The target is a 4'-phosphopantetheinyl transferase domain-containing protein from Enterococcus, possibly just one domain of it.

Target sequence: MLHQVINILKEQTGIETTEKDWGFESVTAEREELDPAIIQISKTELPSLVMTHLFVYVDQELGKDYVVYFLTDINSEHEFTRGLLIEGKLQWDLNGGSHD

Starting minibinder: MKKMRRYKYTFENNDVEIEIEIEVEEDSSFEEVIKIFAKKAREKVKEVKLSEKELEIFVKAVAYRFLFMPPDSEEGEEKKLEYIKLLEELVRQ

Here is the predicted structure of the unmutated complex.
Amino acid sequence: MLHQVINILKEQTGIETTEKDWGFESVTAEREELDPAIIQISKTELPSLVMTHLFVYVDQELGKDYVVYFLTDINSEHEFTRGLLIEGKLQWDLNGGSHD
Amino acid sequence: MKKMRRYKYTFENNDVEIEIEIEVEEDSSFEEVIKIFAKKAREKVKEVKLSEKELEIFVKAVAYRFLFMPPDSEEGEEKKLEYIKLLEELVRQ
């Protein structure tokens, strides 16, 4: 999962990172405990419990922080959504691809 | 009636691992949870003796955990962001 995160950031921003640059947290959450403005997916598409994965990179030169997140099933590898935040703001829907 | 809610948080960066667990009353405000969590996070920072880079990553990781939580219905998003900024300041002390 971490090498995916490194590739996502590089593809979206051109920034290269290594594993030691990232903080990682993963926690089970009830779908009601997730801010819908952040996750951009209907609660009816989520089970009552989901696994949240947050990967945090702080770029010292740019003075910015970056977060790659994933929402997955707790019982399988099924992924419901993913996203990239820059300075706390969602940049685009990684599940939906590019928009024109 | 005092019903309690437990928050468990784990953080990993390279070889550093930090676990924080707090209990708060179920009806606690966003601000109350943040203040309790920040106090525990500061205690862990003192115990683990993080490098400056590790501390910054940890502080941001903690802040983003709370960013994913919805705001209190009466206070809204702006107040939530103010409390998260307070959390970062408290953990860095």

All structures and effects here are computed predictions, and none has been checked at the bench.

The first mutant combines E12L and F68H. Binder E12 pairs backbones with target F24, while F68, on helix 2, nestles among target I38, I39, L54, Y69 and L85. With these swaps, predicted association deteriorates sharply, so the starting design stays the incumbent. L12 keeps the pairing, and H68 keeps a backbone hydrogen bond to target D35 but loses the packing. A smaller, polar ring probably suits that greasy pocket poorly.

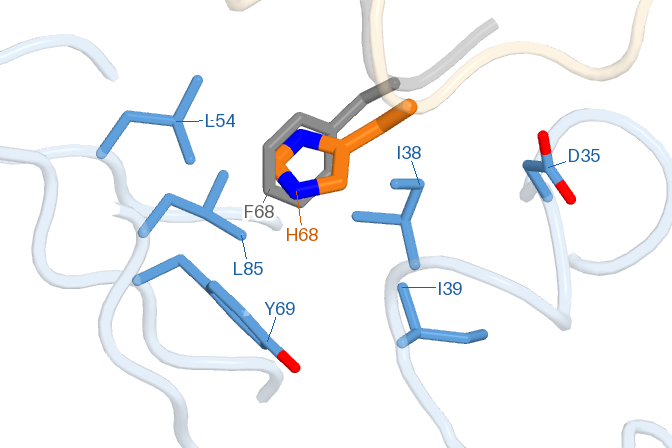
F68H beside target D35, I38, I39, L54, Y69 and L85, with the old side chain gray, the new one orange and target residues blue. Dashes in these pictures mark polar contacts in a single prediction; the text counts only contacts that most of the models share.

Next come E12Q, at that same strand pairing, and I57V, where the isoleucine only grazes target D21, G23, V56 and V58. This mutant is predicted to bind about as strongly as the incumbent and is not kept. V57 settles against target V58, and Q12 reproduces the glutamate's contacts, as you might expect when the hydrogen bond belongs to the backbone.

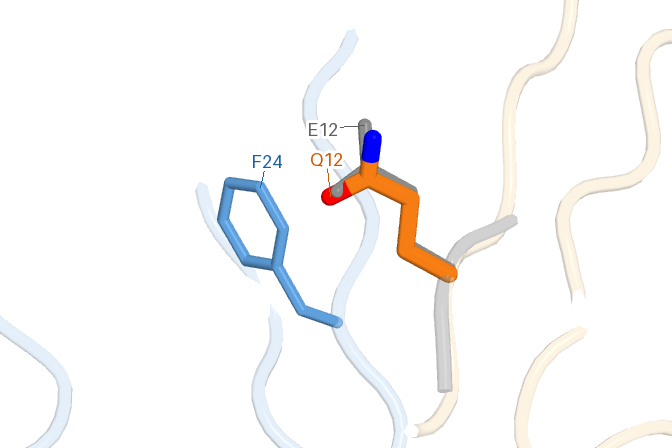
E12Q with target F24.

K8T and F11W both alter strand 1, where K8 brushes target V27 and F11 lies against target G23. If the binder takes them on, engagement will likely be impaired, so they are dropped. Both new residues touch what the old ones did. Tryptophan may be too bulky here, but the contacts offer no clear explanation.

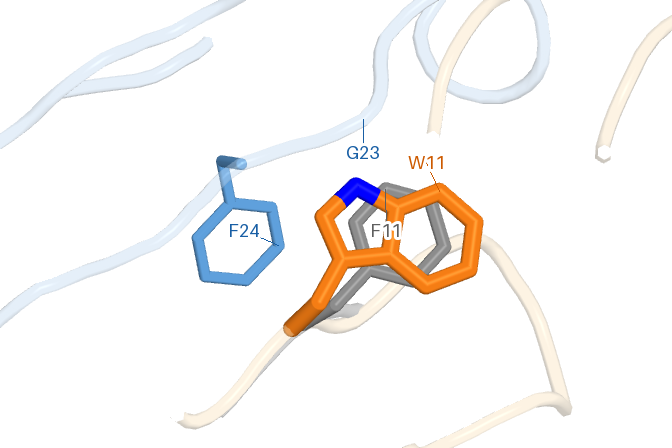
F11W with target G23 and F24.

On helix 2, R65E replaces an arginine that touches target V27 and hydrogen-bonds to T52, and L67I a leucine resting on target I38 and G88. Modelled association seems to hold, and the incumbent stays. E65 loses the hydrogen bond and sits near the like-charged target E25, while I67 meets target I38 and L85. The arginine looks dispensable, unless the isoleucine is compensating.

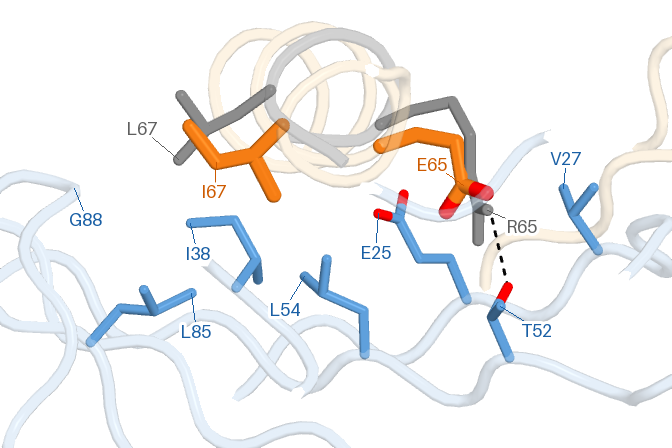
R65E and L67I among target E25, V27, I38, T52, L85 and G88.

F11T is paired with F68H, changing the ring over target G23 and the ring in the hydrophobic pocket. The mutant is predicted to bind far more weakly and is discarded. T11 hardly reaches the target, H68 retains only target I38 from the pocket, and strand 1 rearranges its contacts. Neither swap is isolated, but a second large drop involving H68 adds to the suspicion against it.

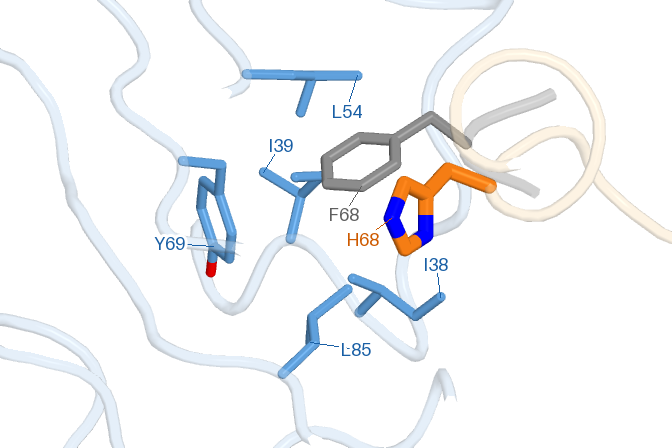
F68H with target I38, I39, L54, Y69 and L85.

Then come K60W and P71K. Binder K60 lies along target V58 and forms a salt bridge with D65, whereas P71 only skims target D35. Engagement will likely be badly impaired, and neither swap stays. W60 touches the same residues but cannot pair with the acid's charge. That seems the likelier cause, though losing proline's rigidity could contribute.

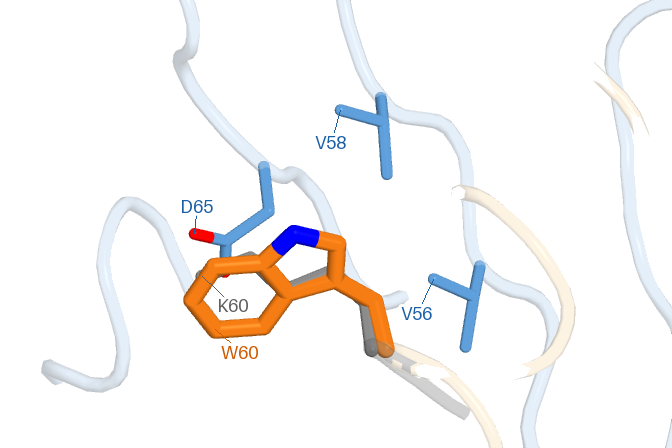
K60W with target V56, V58 and D65.

K8L and I57K change residues in light contact, the first with target V27 and the second with target D21, G23, V56 and V58. With this pair, predicted association deteriorates steeply, so the incumbent stands. L8 remains peripheral. K57 reaches target D21 and the K20 backbone, while binder K53 loses its salt bridge to D21. A charged residue is plausibly a poor substitute beside the target's valines.

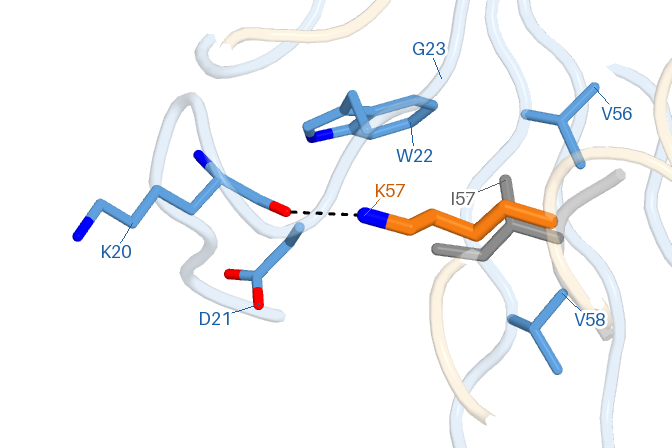
I57K with target K20, D21, G23, V56 and V58.

K53V removes that bridge to target D21 directly. Its partner Y64K replaces a tyrosine that hydrogen-bonds to target D65 and the G88 backbone and leans on V67 and L85. Computed binding is about as strong as the incumbent's, and the pair is not adopted. V53 touches target Q60, while K64 forms a salt bridge with target D65 and still covers V67. The charge pair may make up for the missing ring.

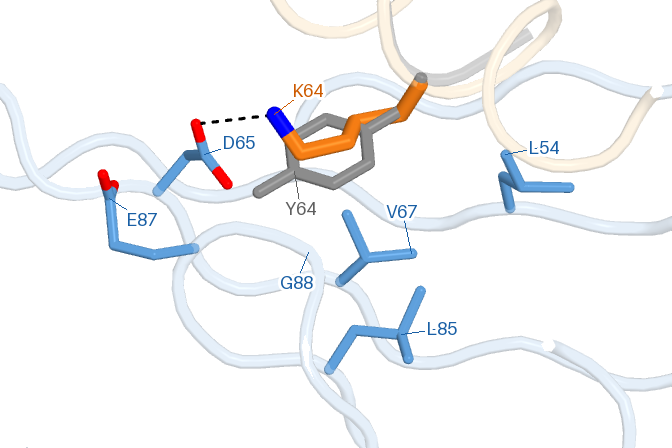
Y64K with target D65, V67, L85 and G88.

Now take L67R and S73P. The leucine sits on target I38 and G88, and the loop serine has no lasting target contact. Engagement will likely be enhanced, and this mutant becomes the incumbent. R67 keeps I38, presumably through its aliphatic stem, and adds a hydrogen bond to the target's G88 backbone. P73 makes no steady contact in this model but might stiffen the loop, so either swap could be responsible.

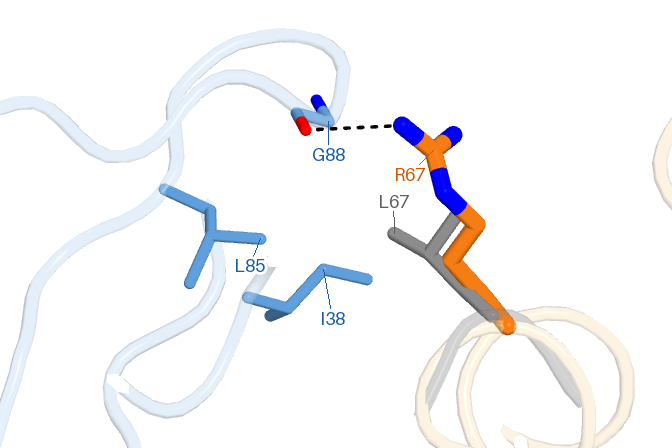
L67R with target I38, L85 and G88.

A61Y enlarges an alanine just within reach of target E25 and V56, and K80N replaces a helix 3 lysine bridged to target D35. Predicted association deteriorates greatly, and both are dropped. Y61 hydrogen-bonds to target E25 and touches L54, but binder Y9 loses E25 and N80 no longer holds the target. Crowding at 61, the missing salt bridge, or both could outweigh the new contacts.

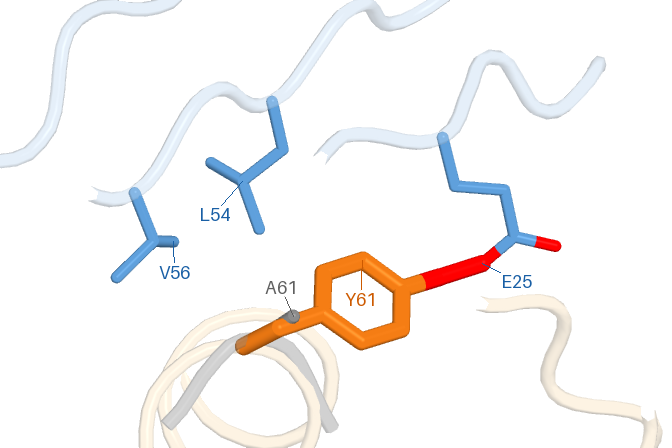
A61Y with target E25, L54 and V56.

E12Y and E56K exchange the glutamate paired with target F24 and another that now only grazes target V58. This mutant is predicted to match the incumbent, which stays. Y12 preserves the backbone pairing and K56 remains on the fringe, near target V58 and Q60. Neither acid appears to be needed for its charge.

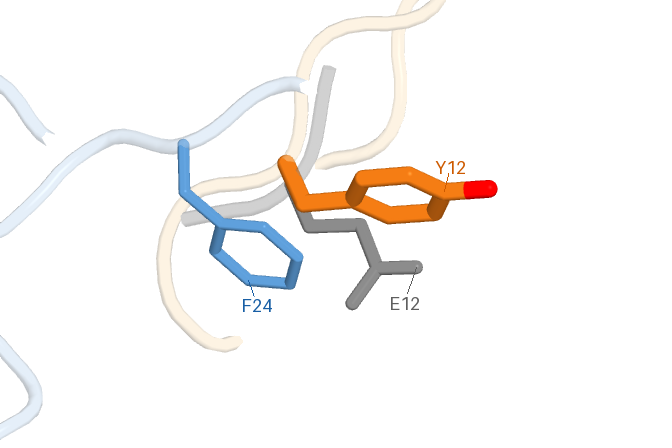
E12Y with target F24.

R67A trims the arginine holding target I38 and G88, while M69F replaces a loop methionine that brushes target E33 and D35. Engagement will likely be impaired, so the pair is set aside. A67 loses touch with the target, and binder F69 reaches target L54 and Y69. The lost contacts at 67 are a reasonable explanation, though the new ring might also intrude on the pocket used by binder F68.

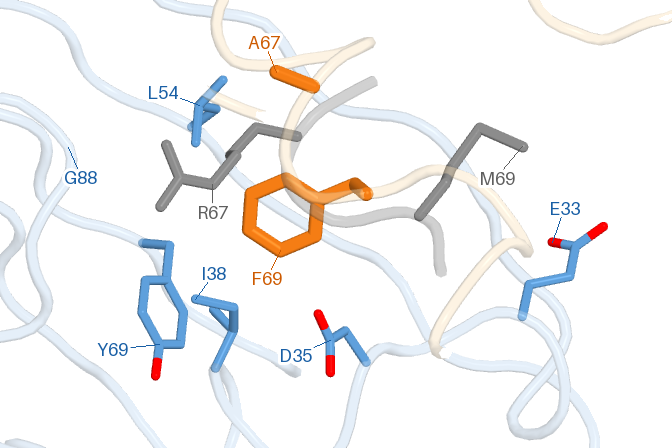
M69F and R67A among target E33, D35, I38, L54, Y69 and G88.

F68W goes back to that pocket, together with P70K at a proline lying against target E33, L34 and D35. The mutant is predicted to bind more weakly and is not kept. W68 gives up target I38 and L85 for T52 and L71, and K70 adds hydrogen bonds to the backbone of target E32 and E33. The larger ring may fit less well, or the loop may miss its proline.

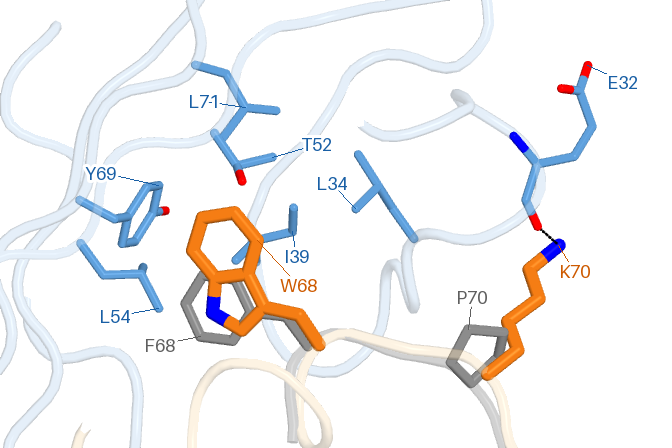
F68W and P70K among target E32, L34, I39, T52, L54, Y69 and L71.

Back on strand 1 are K8P and Y9F. The lysine skims target V27, and the tyrosine both rests on target E25 and hydrogen-bonds to it. Modelled association seems to improve, making this the new incumbent. F9 keeps the packing without the hydroxyl, P8 stays marginal, and binder Y64 regains contact with target L85. The hydrogen bond looks expendable, and proline may help shape the strand, but the contacts do not settle where the gain comes from.

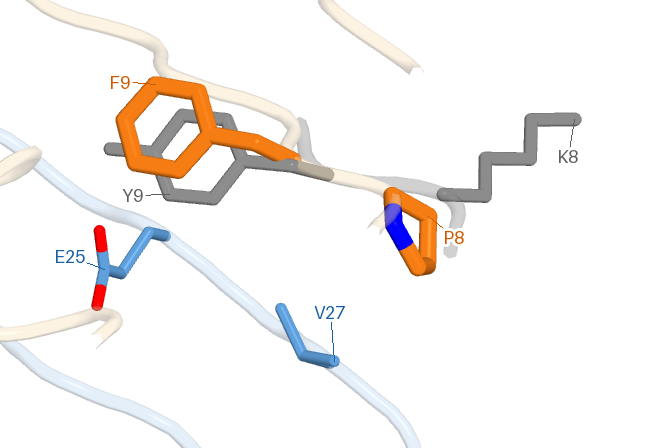
Y9F and K8P with target E25 and V27.

I57V returns, this time with Y64L. The isoleucine lightly touches target D21 to G23, V56 and V58, and the tyrosine engages target D65, V67, L85 and G88. Computed binding is far weaker, and the incumbent stays. V57 contacts both target V56 and V58, while L64 touches only target L54 and V67. Since I57V was tolerated earlier, the likely culprit is leucine, which offers D65 neither tyrosine's hydroxyl nor lysine's charge.

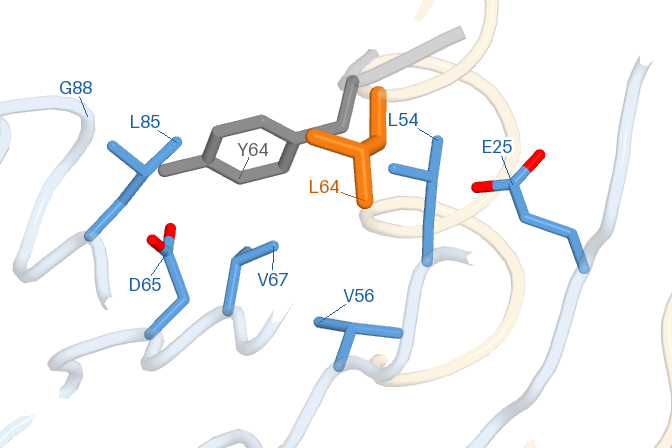
Y64L with target L54, D65, V67, L85 and G88.

M69R and K80R put arginines in place of the methionine near target E33 and D35 and the lysine bridged to D35. Engagement will likely be preserved, and the incumbent is retained. R80 keeps the bridge, suggesting either cation will do. R69 gains a salt bridge to target E25, but binder R5 loses its own to target E33, so the changes may cancel.

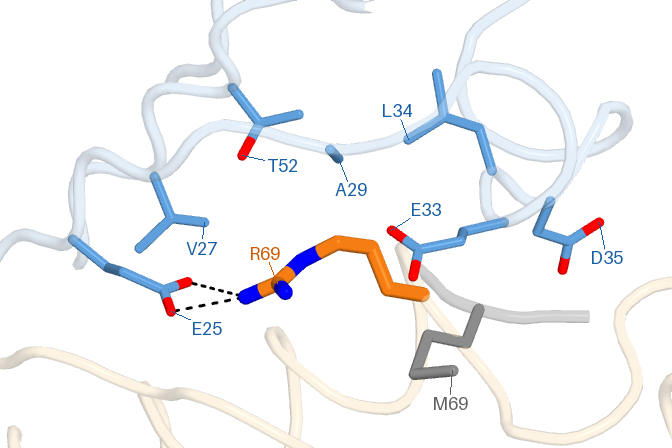
M69R with target E25, E33, L34 and D35.

V62I changes a valine that scarcely meets target E25, and Y64E again replaces the tyrosine bonded to target D65 and G88. With these swaps, predicted association deteriorates drastically, and both are discarded. I62 stays marginal. E64 touches target V56 and V67 but puts a negative charge next to D65. Repulsion in place of a hydrogen bond is the probable cost, which fits with lysine being tolerated here.

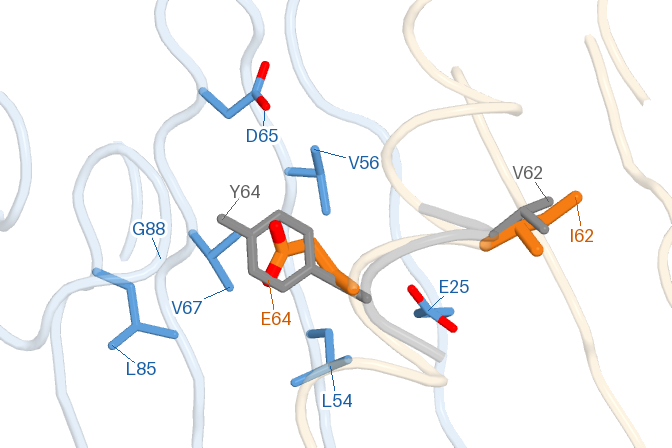
Y64E and V62I among target E25, V56, D65, V67, L85 and G88.

F11Y and M69S alter the ring on target G23 and the methionine near target E33 and D35. This mutant is predicted to bind more strongly and takes over as incumbent. Y11 covers target G23 and F24, S69 touches target E33, and binder T10 gains a backbone hydrogen bond with target S26, although binder N13 loses its bonds to the target backbone. Longer strand pairing may explain the gain, but neither swap can claim it alone.

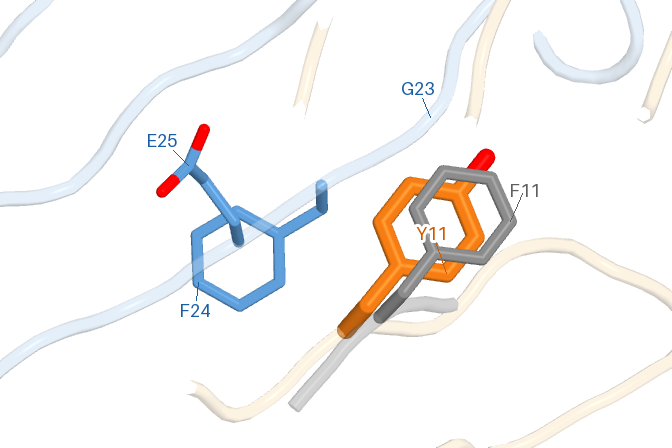
F11Y with target G23, F24 and E25.

That mutant is the best overall, carrying K8P, Y9F, F11Y, L67R, M69S and S73P, and it is predicted to bind far better than the starting design. In its model, R67 forms a salt bridge with target D35, and P73 rests on target E33 and L34.

Final sequence: MKKMRRYPFTYENNDVEIEIEIEVEEDSSFEEVIKIFAKKAREKVKEVKLSEKELEIFVKAVAYRFRFSPPDPEEGEEKKLEYIKLLEELVRQ

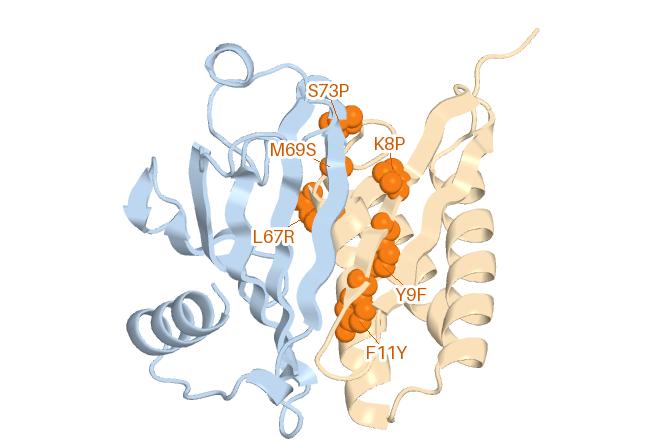
The final complex, with the target pale blue, the binder pale orange and side chains that differ from the start as orange spheres.

Since every swap came with a partner, the preferences at single positions are inferences. On helix 2, the predictions favor phenylalanine at binder 68, filling the pocket of target I38, I39, L54, Y69 and L85, over histidine or tryptophan. Target D65 appears to want lysine at binder 60 and a hydrogen-bond donor at 64, either tyrosine or lysine. Binder 67 does well with a side chain that reaches target I38, with arginine in the best design, and binder 80 with a cation for target D35.

On strand 1, the predictions favor backbone pairing with target F24 and S26, phenylalanine at binder 9 against target E25, and tyrosine at 11 over target G23 and F24. The side chain at 12 can vary. The best design also has prolines at 8 and 73 and a small serine at 69.

The models argue against leucine or glutamate at binder 64, tryptophan at 60, lysine in place of isoleucine or valine at 57, and alanine at 67. Threonine or tryptophan at 11 and a bulky ring at 61 also appear only in mutants predicted to bind more weakly.